Mutations in a minibinder against TsaE from Treponema sp. J25

An exposed β-strand edge poses a twofold chemical problem: a partner must satisfy its backbone hydrogen bonds while accommodating the greasy and charged side chains alongside it. Here the edge belonged to the tRNA threonylcarbamoyladenosine biosynthesis protein TsaE from Treponema sp. J25, and the partner was an 89-residue minibinder. All structures, and all gains, losses and ties in binding, were computed rather than measured.

Target sequence: MTQWGRWIGERLTQGEVLALYGGLGVGKTTLVRGIAEALHVQEPVTSPTYTIINEYEGDMPIYHIDAYRLRGSDDAFSIGIEDYLYGNGICIIEWAERIQEVLPAEAISVDISIIGETDRLLTLTHPRFMV

Starting binder sequence: DKIYMVNYDVLKKEGGGIIMSEKGKKLLTEVVAEIAEEQLEKIKNPEIRKKIAEKTKKKLEEAKKLKYFKDFSKIKNEIFEEIIKNYKQ

The two are predicted to dock like this:
């Protein structure tokens, strides 16, 4: 999972939004660690489940959001999510389905599925992520 | 320990989610079918393997008719959940 996170991180550009989908324990935070590694983040990357938003400094600002506890657009606006979605860095959102309606149309979507006990399928929707 | 990655074609995005193009749906269906065939070989009982393989084919035929990725993904998850729970018999 970390290696695919690095692969994605190498292909992200400033100002992009990455929406992560998938159930508990599929590897969303591990993917984010790989992205952060590719962007030269020196800080530990941890799940922002309780903080809702963690900010890291790498090649550019990284806004790591966990929407699990958010119930939709009203909750998202209450935390000032637009400042991160339209900000000067990379915005990475775990549990993005919780706030689907506030996501920009150009957001990159990544779905992580369990296809075996230790096997996963990453499904992407961006032209620059050709395999 | 395998991690597969697929980039699929999208017709458009709406507030209700991602709408797959026919090309994207074809690719996703082929990828899911190929992975499912591989994972089915881990079911040791050949009678159960055949039964689950038949269910998988039926679910994939249903998924081909769907418009939204989220609905396709739900069927995909059901397929693999059923295969995995039958590994040990």

In the starting model, the binder's first strand paired with the target strand from Arg120 to Leu124, while its first and third helices lay against the region from Asp111 to Leu121. Each mutation was made in the running best, initially the starting design.

Versus the running best, N7W was predicted to bind about equally well and was not kept. Binder Asn7, in the first strand, had touched target Leu124 and hydrogen-bonded to the backbone of His126 and Phe129. Tryptophan gave up those bonds and rested against target Trp7 and Leu124, so nonpolar contact may have offset the polar loss.

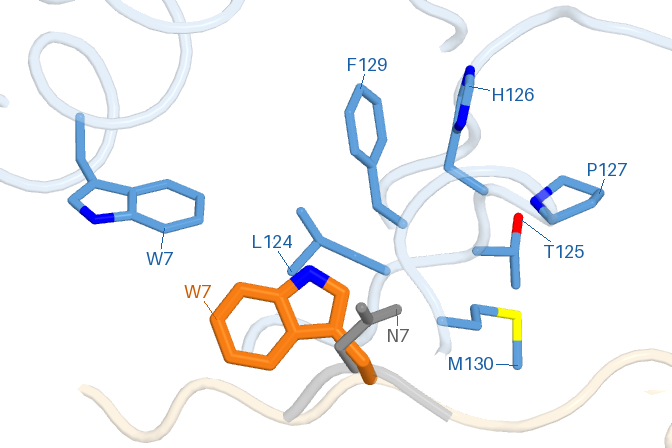
N7W near target Trp7, Leu124, His126 and Phe129, with the old side chain gray, the new one orange and target residues blue. The close-ups each come from a single predicted structure, whose polar contacts are dashed; the text follows the consensus of the predictions, so the two can differ.

V6T was computed to be strongly unfavorable and was discarded. Binder Val6 had paired through its backbone with target Leu122 and Leu124, and its side chain touched Thr123. The variant could not be placed reliably. Threonine has nearly the shape of valine, suggesting that a hydroxyl was poorly tolerated in place of a methyl group.

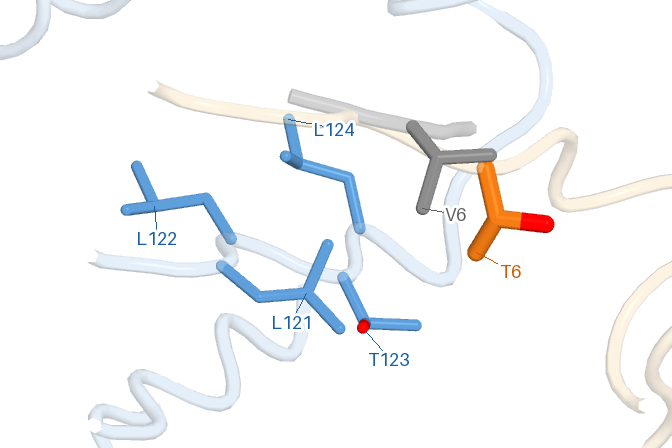
V6T beside target Leu122, Thr123 and Leu124.

Carrying K2I, the binder formed a far weaker predicted interaction than the running best, and the mutation was dropped. Binder Lys2, at the start of the strand, had made backbone hydrogen bonds to target Asp119 and Arg120. Isoleucine could in principle make the same bonds, yet no dependable complex emerged, a result the contacts did not explain.

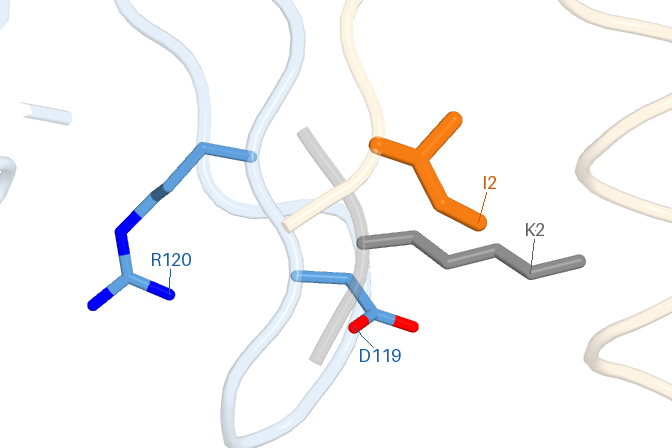
K2I, laid onto the earlier design's pose, near target Asp119 and Arg120.

Predicted binding with Y4K worsened sharply, so tyrosine stayed. Binder Tyr4 had paired with the backbone of target Arg120 and Leu122 while its ring lay against Ile115. The variant's position on the target was uncertain, but a flexible, charged lysine would probably cover that hydrophobic side chain poorly.

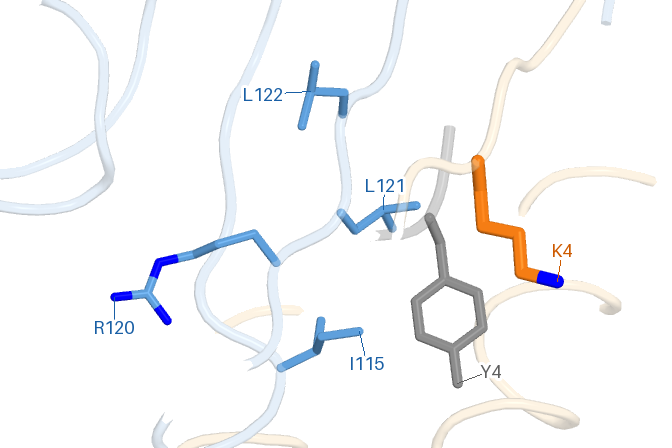
Y4K, laid onto the earlier design's pose, near target Ile115, Arg120 and Leu122.

Against the target, the I35L variant performed better in the predictions and became the running best. Both isoleucine and leucine at this first-helix position touched target Ile115 and Leu121. Leucine generally suits helices better and may have fitted the patch more comfortably. The gain came even though binder Glu38 now lay close to the like-charged target Asp119.

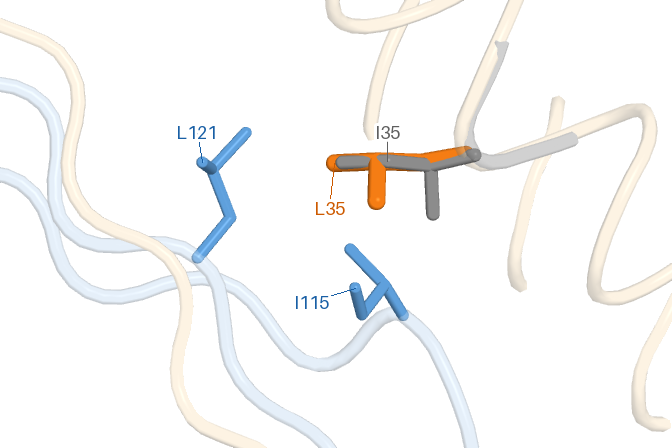
I35L beside target Ile115 and Leu121.

Compared with the running best, D1L was expected to bind about as well and was not adopted. The binder's N-terminal residue touched target Thr118 as either aspartate or leucine, suggesting that this peripheral contact depended little on charge.

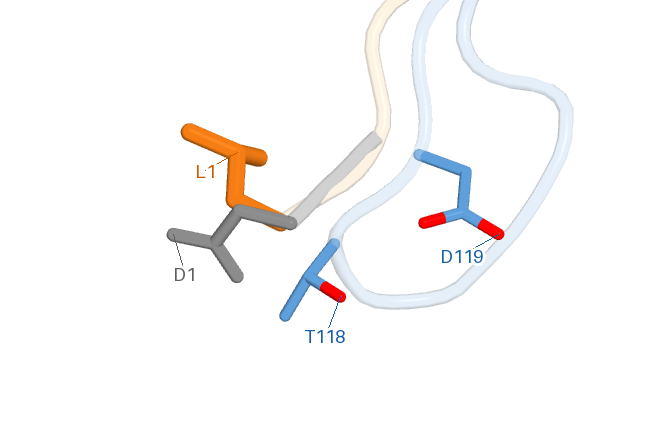
D1L near target Thr118 and Asp119.

S73E was modelled as unfavorable and was set aside. Binder Ser73, in the third helix, had hydrogen-bonded to target Asp111. Glutamate still touched that residue but replaced the bond with a close approach of negative charges, a likely source of repulsion.

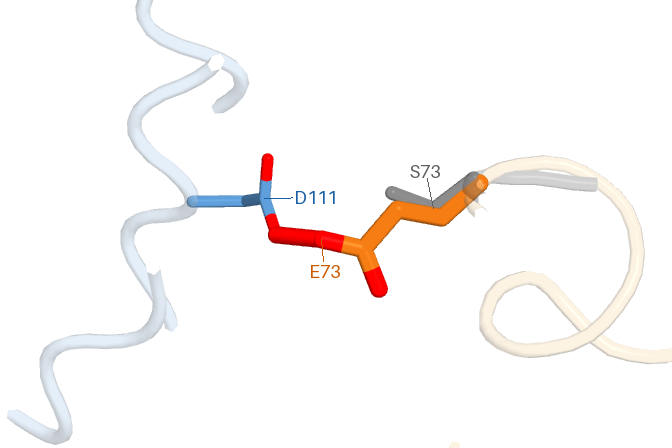
S73E beside target Asp111.

With K76R, the computed interaction was stronger than that of the running best, and the mutation was carried forward alongside I35L. Binder Lys76, also in the third helix, had formed a salt bridge with target Asp111 and a hydrogen bond to Ser113. Arginine preserved both and lay more closely against Ser113, plausibly because its broad guanidinium group could engage the two neighbors more fully.

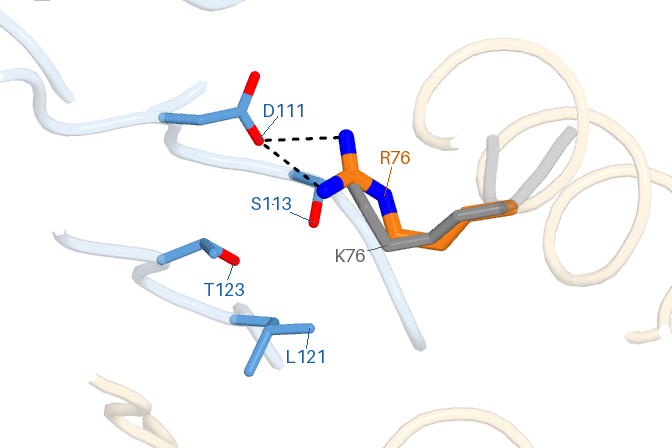
K76R near target Asp111, Ser113, Leu121 and Thr123.

Predicted binding with Y8F held, and the running best was unchanged. Like binder Tyr8 in the first strand, phenylalanine contacted target Thr123, Leu124 and Thr125 and paired with the Leu124 backbone. The hydroxyl therefore appeared dispensable.

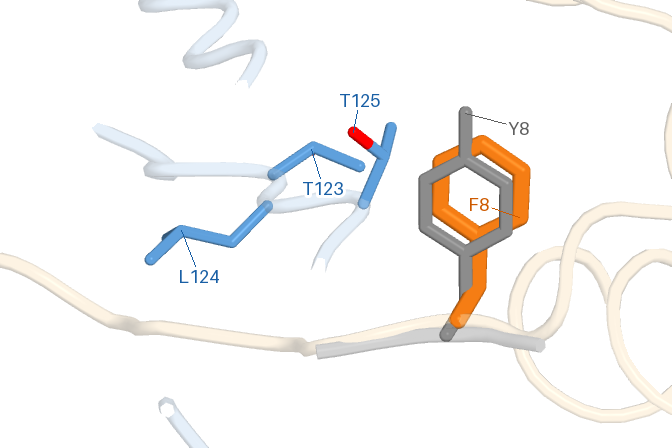
Y8F beside target Thr123, Leu124 and Thr125.

The N7R variant performed far worse than the running best in the calculations and was rejected. By this stage binder Asn7 touched target Leu124, Phe129 and Met130, in addition to bonding with the backbone of His126 and Phe129. Arginine retained only contact with Phe129, and binder Lys13 lost its hydrogen bond to the target Ala107 backbone. A long cationic side chain may have been ill suited to these largely nonpolar surroundings.

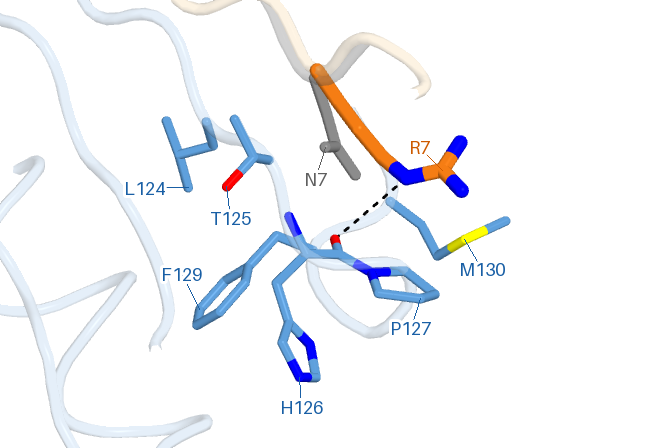
N7R near target Leu124, His126, Phe129 and Met130.

Relative to the running best, F80Y was predicted to bind far worse and was not retained. Binder Phe80, in the third helix, had rested on target Ile115, and tyrosine touched both Ile114 and Ile115. The added contact did not account for the decline, although burying a hydroxyl without a bonding partner could have been costly.

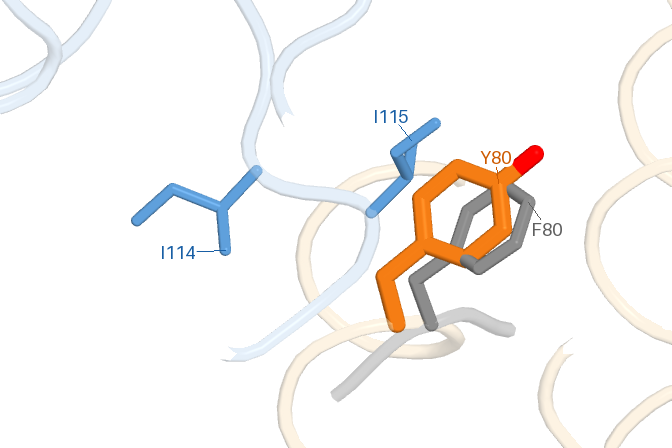
F80Y beside target Ile114 and Ile115.

N7Q was computed to be favorable and joined I35L and K76R in the running best. Glutamine lost the asparagine's hydrogen bonds and its contacts with target Leu124 and Met130, keeping only the contact with Phe129. Elsewhere, binder Leu28 gained contact with target Thr123, and binder Val31 with target Leu121. Since arginine had kept the same local contact and fared badly, the benefit may have come from the neutral amide allowing the first helix to settle closer.

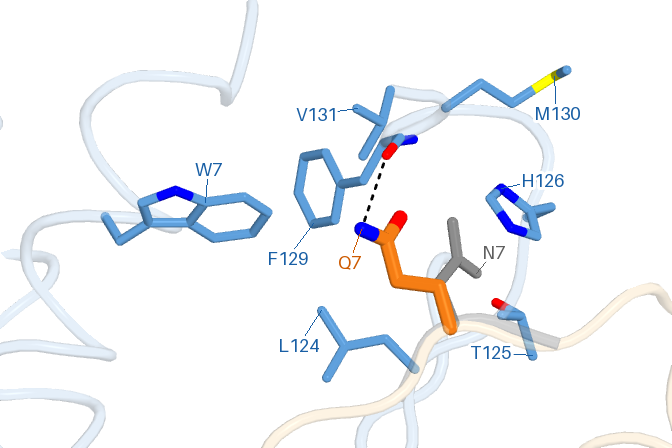
N7Q near target Leu124, His126, Phe129 and Met130.

Carrying Q39D, the binder had a much weaker modelled interaction than the running best, so glutamine remained. Binder Gln39, in the first helix, had touched target Ile115 and hydrogen-bonded to Asp119. No trustworthy arrangement was found for the variant. Aspartate would presumably have removed the hydrogen-bond donor and set a negative charge near Asp119.

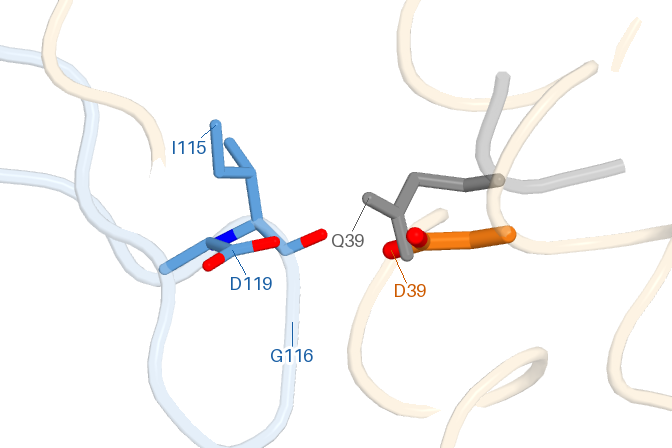
Q39D near target Ile115, Gly116 and Asp119.

Expected binding with V6I worsened markedly, and valine stayed. Isoleucine preserved the strand pairing and the contact with target Thr123 and also reached Leu121, while binder Gln7 gained contact and a backbone hydrogen bond with target Met130. However, binder Leu28 and Val31 lost their contacts, and binder Asp1 lost a hydrogen bond to target Thr118. The extra carbon may have crowded out the first helix. Together with V6T, this suggested a site sensitive to both size and polarity.

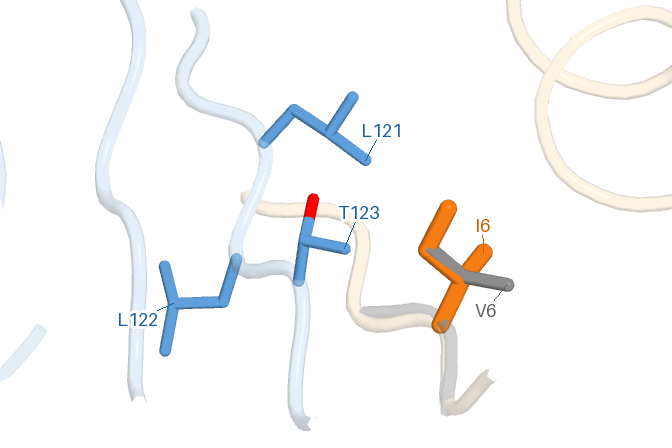
V6I beside target Leu121, Leu122 and Thr123.

Against the target, the Q39M variant was predicted to perform far worse than the running best and was discarded. Methionine kept the contact with target Ile115 but could not replace the hydrogen bond to Asp119. Binder Phe80 gained contact with target Leu121, and binder Ile84 shifted from Gly116 to Ile114 and Ile115. Meanwhile, binder Leu35 left Ile115 and binder Arg76 lost its bond to Ser113. Both substitutions at position 39 thus pointed to the glutamine's hydrogen bond as a probable anchor.

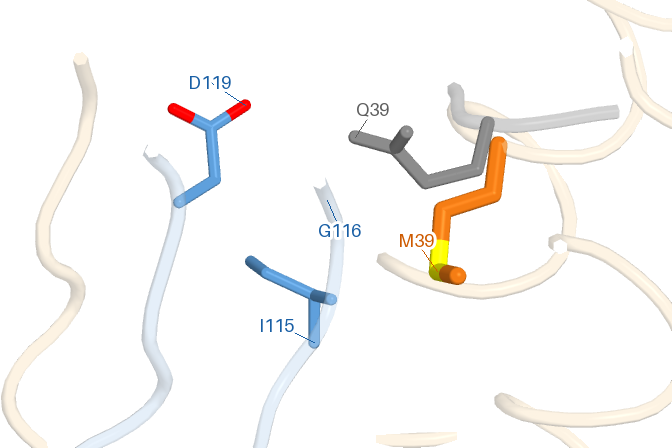
Q39M near target Ile115, Gly116 and Asp119.

Versus the running best, K2E was computed to bind about equally well and was not taken up. Glutamate kept the backbone bonds that binder Lys2 made to target Asp119 and Arg120. Because charge reversal was tolerated, the K2I result probably reflected isoleucine's branching or hydrophobicity rather than the missing positive charge.

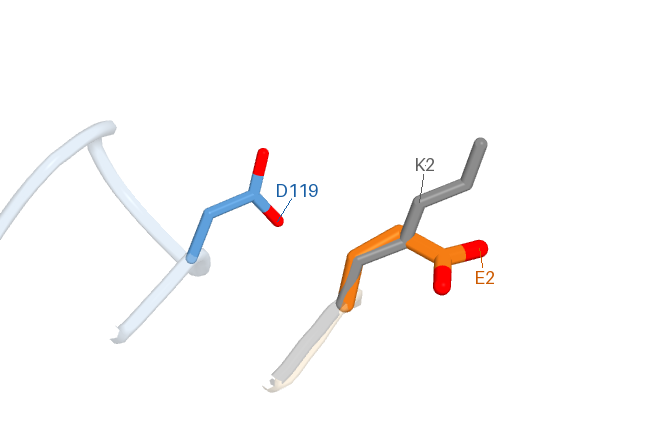
K2E beside target Asp119.

The best design overall carried I35L/K76R/N7Q. Its predicted binding was far better than that of the starting design, and its interface was modelled with confidence.

Final binder sequence: DKIYMVQYDVLKKEGGGIIMSEKGKKLLTEVVAELAEEQLEKIKNPEIRKKIAEKTKKKLEEAKKLKYFKDFSKIRNEIFEEIIKNYKQ

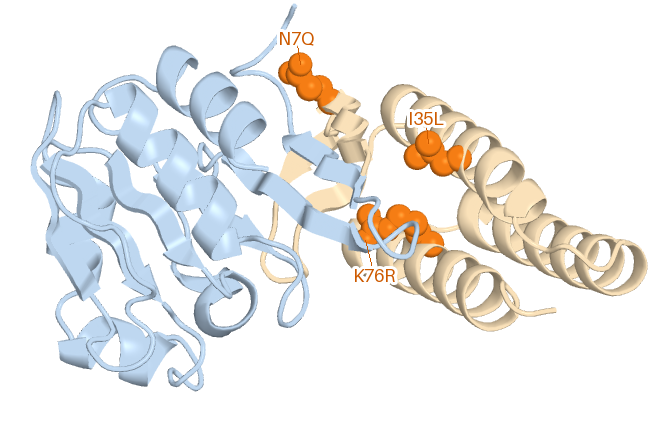
The final complex, with the target pale blue, the binder pale orange and the side chains that differ from the start shown as orange spheres.

Taken together, the predictions favored a binder strand paired with target Arg120 to His126, with tyrosine at binder position 4, valine at 6 and either tyrosine or phenylalanine at 8. Binder Ile3 and Met5, which were not varied, covered nonpolar surface around target Trp4 and Leu122. Glutamine was preferred at position 7, either charge was accepted at 2, and position 1 appeared permissive. From the helices, the models favored hydrophobic Leu35 and Phe80 over the target's Ile115 and Leu121 patch, and hydrogen-bond donors facing its acidic residues: Gln39 for Asp119, and Ser73 and Arg76 for Asp111. They disfavored acidic side chains at binder positions 39 and 73, methionine at 39, a hydroxyl at 6 or 80, extra bulk at 6, isoleucine at 2, lysine at 4 and arginine at 7.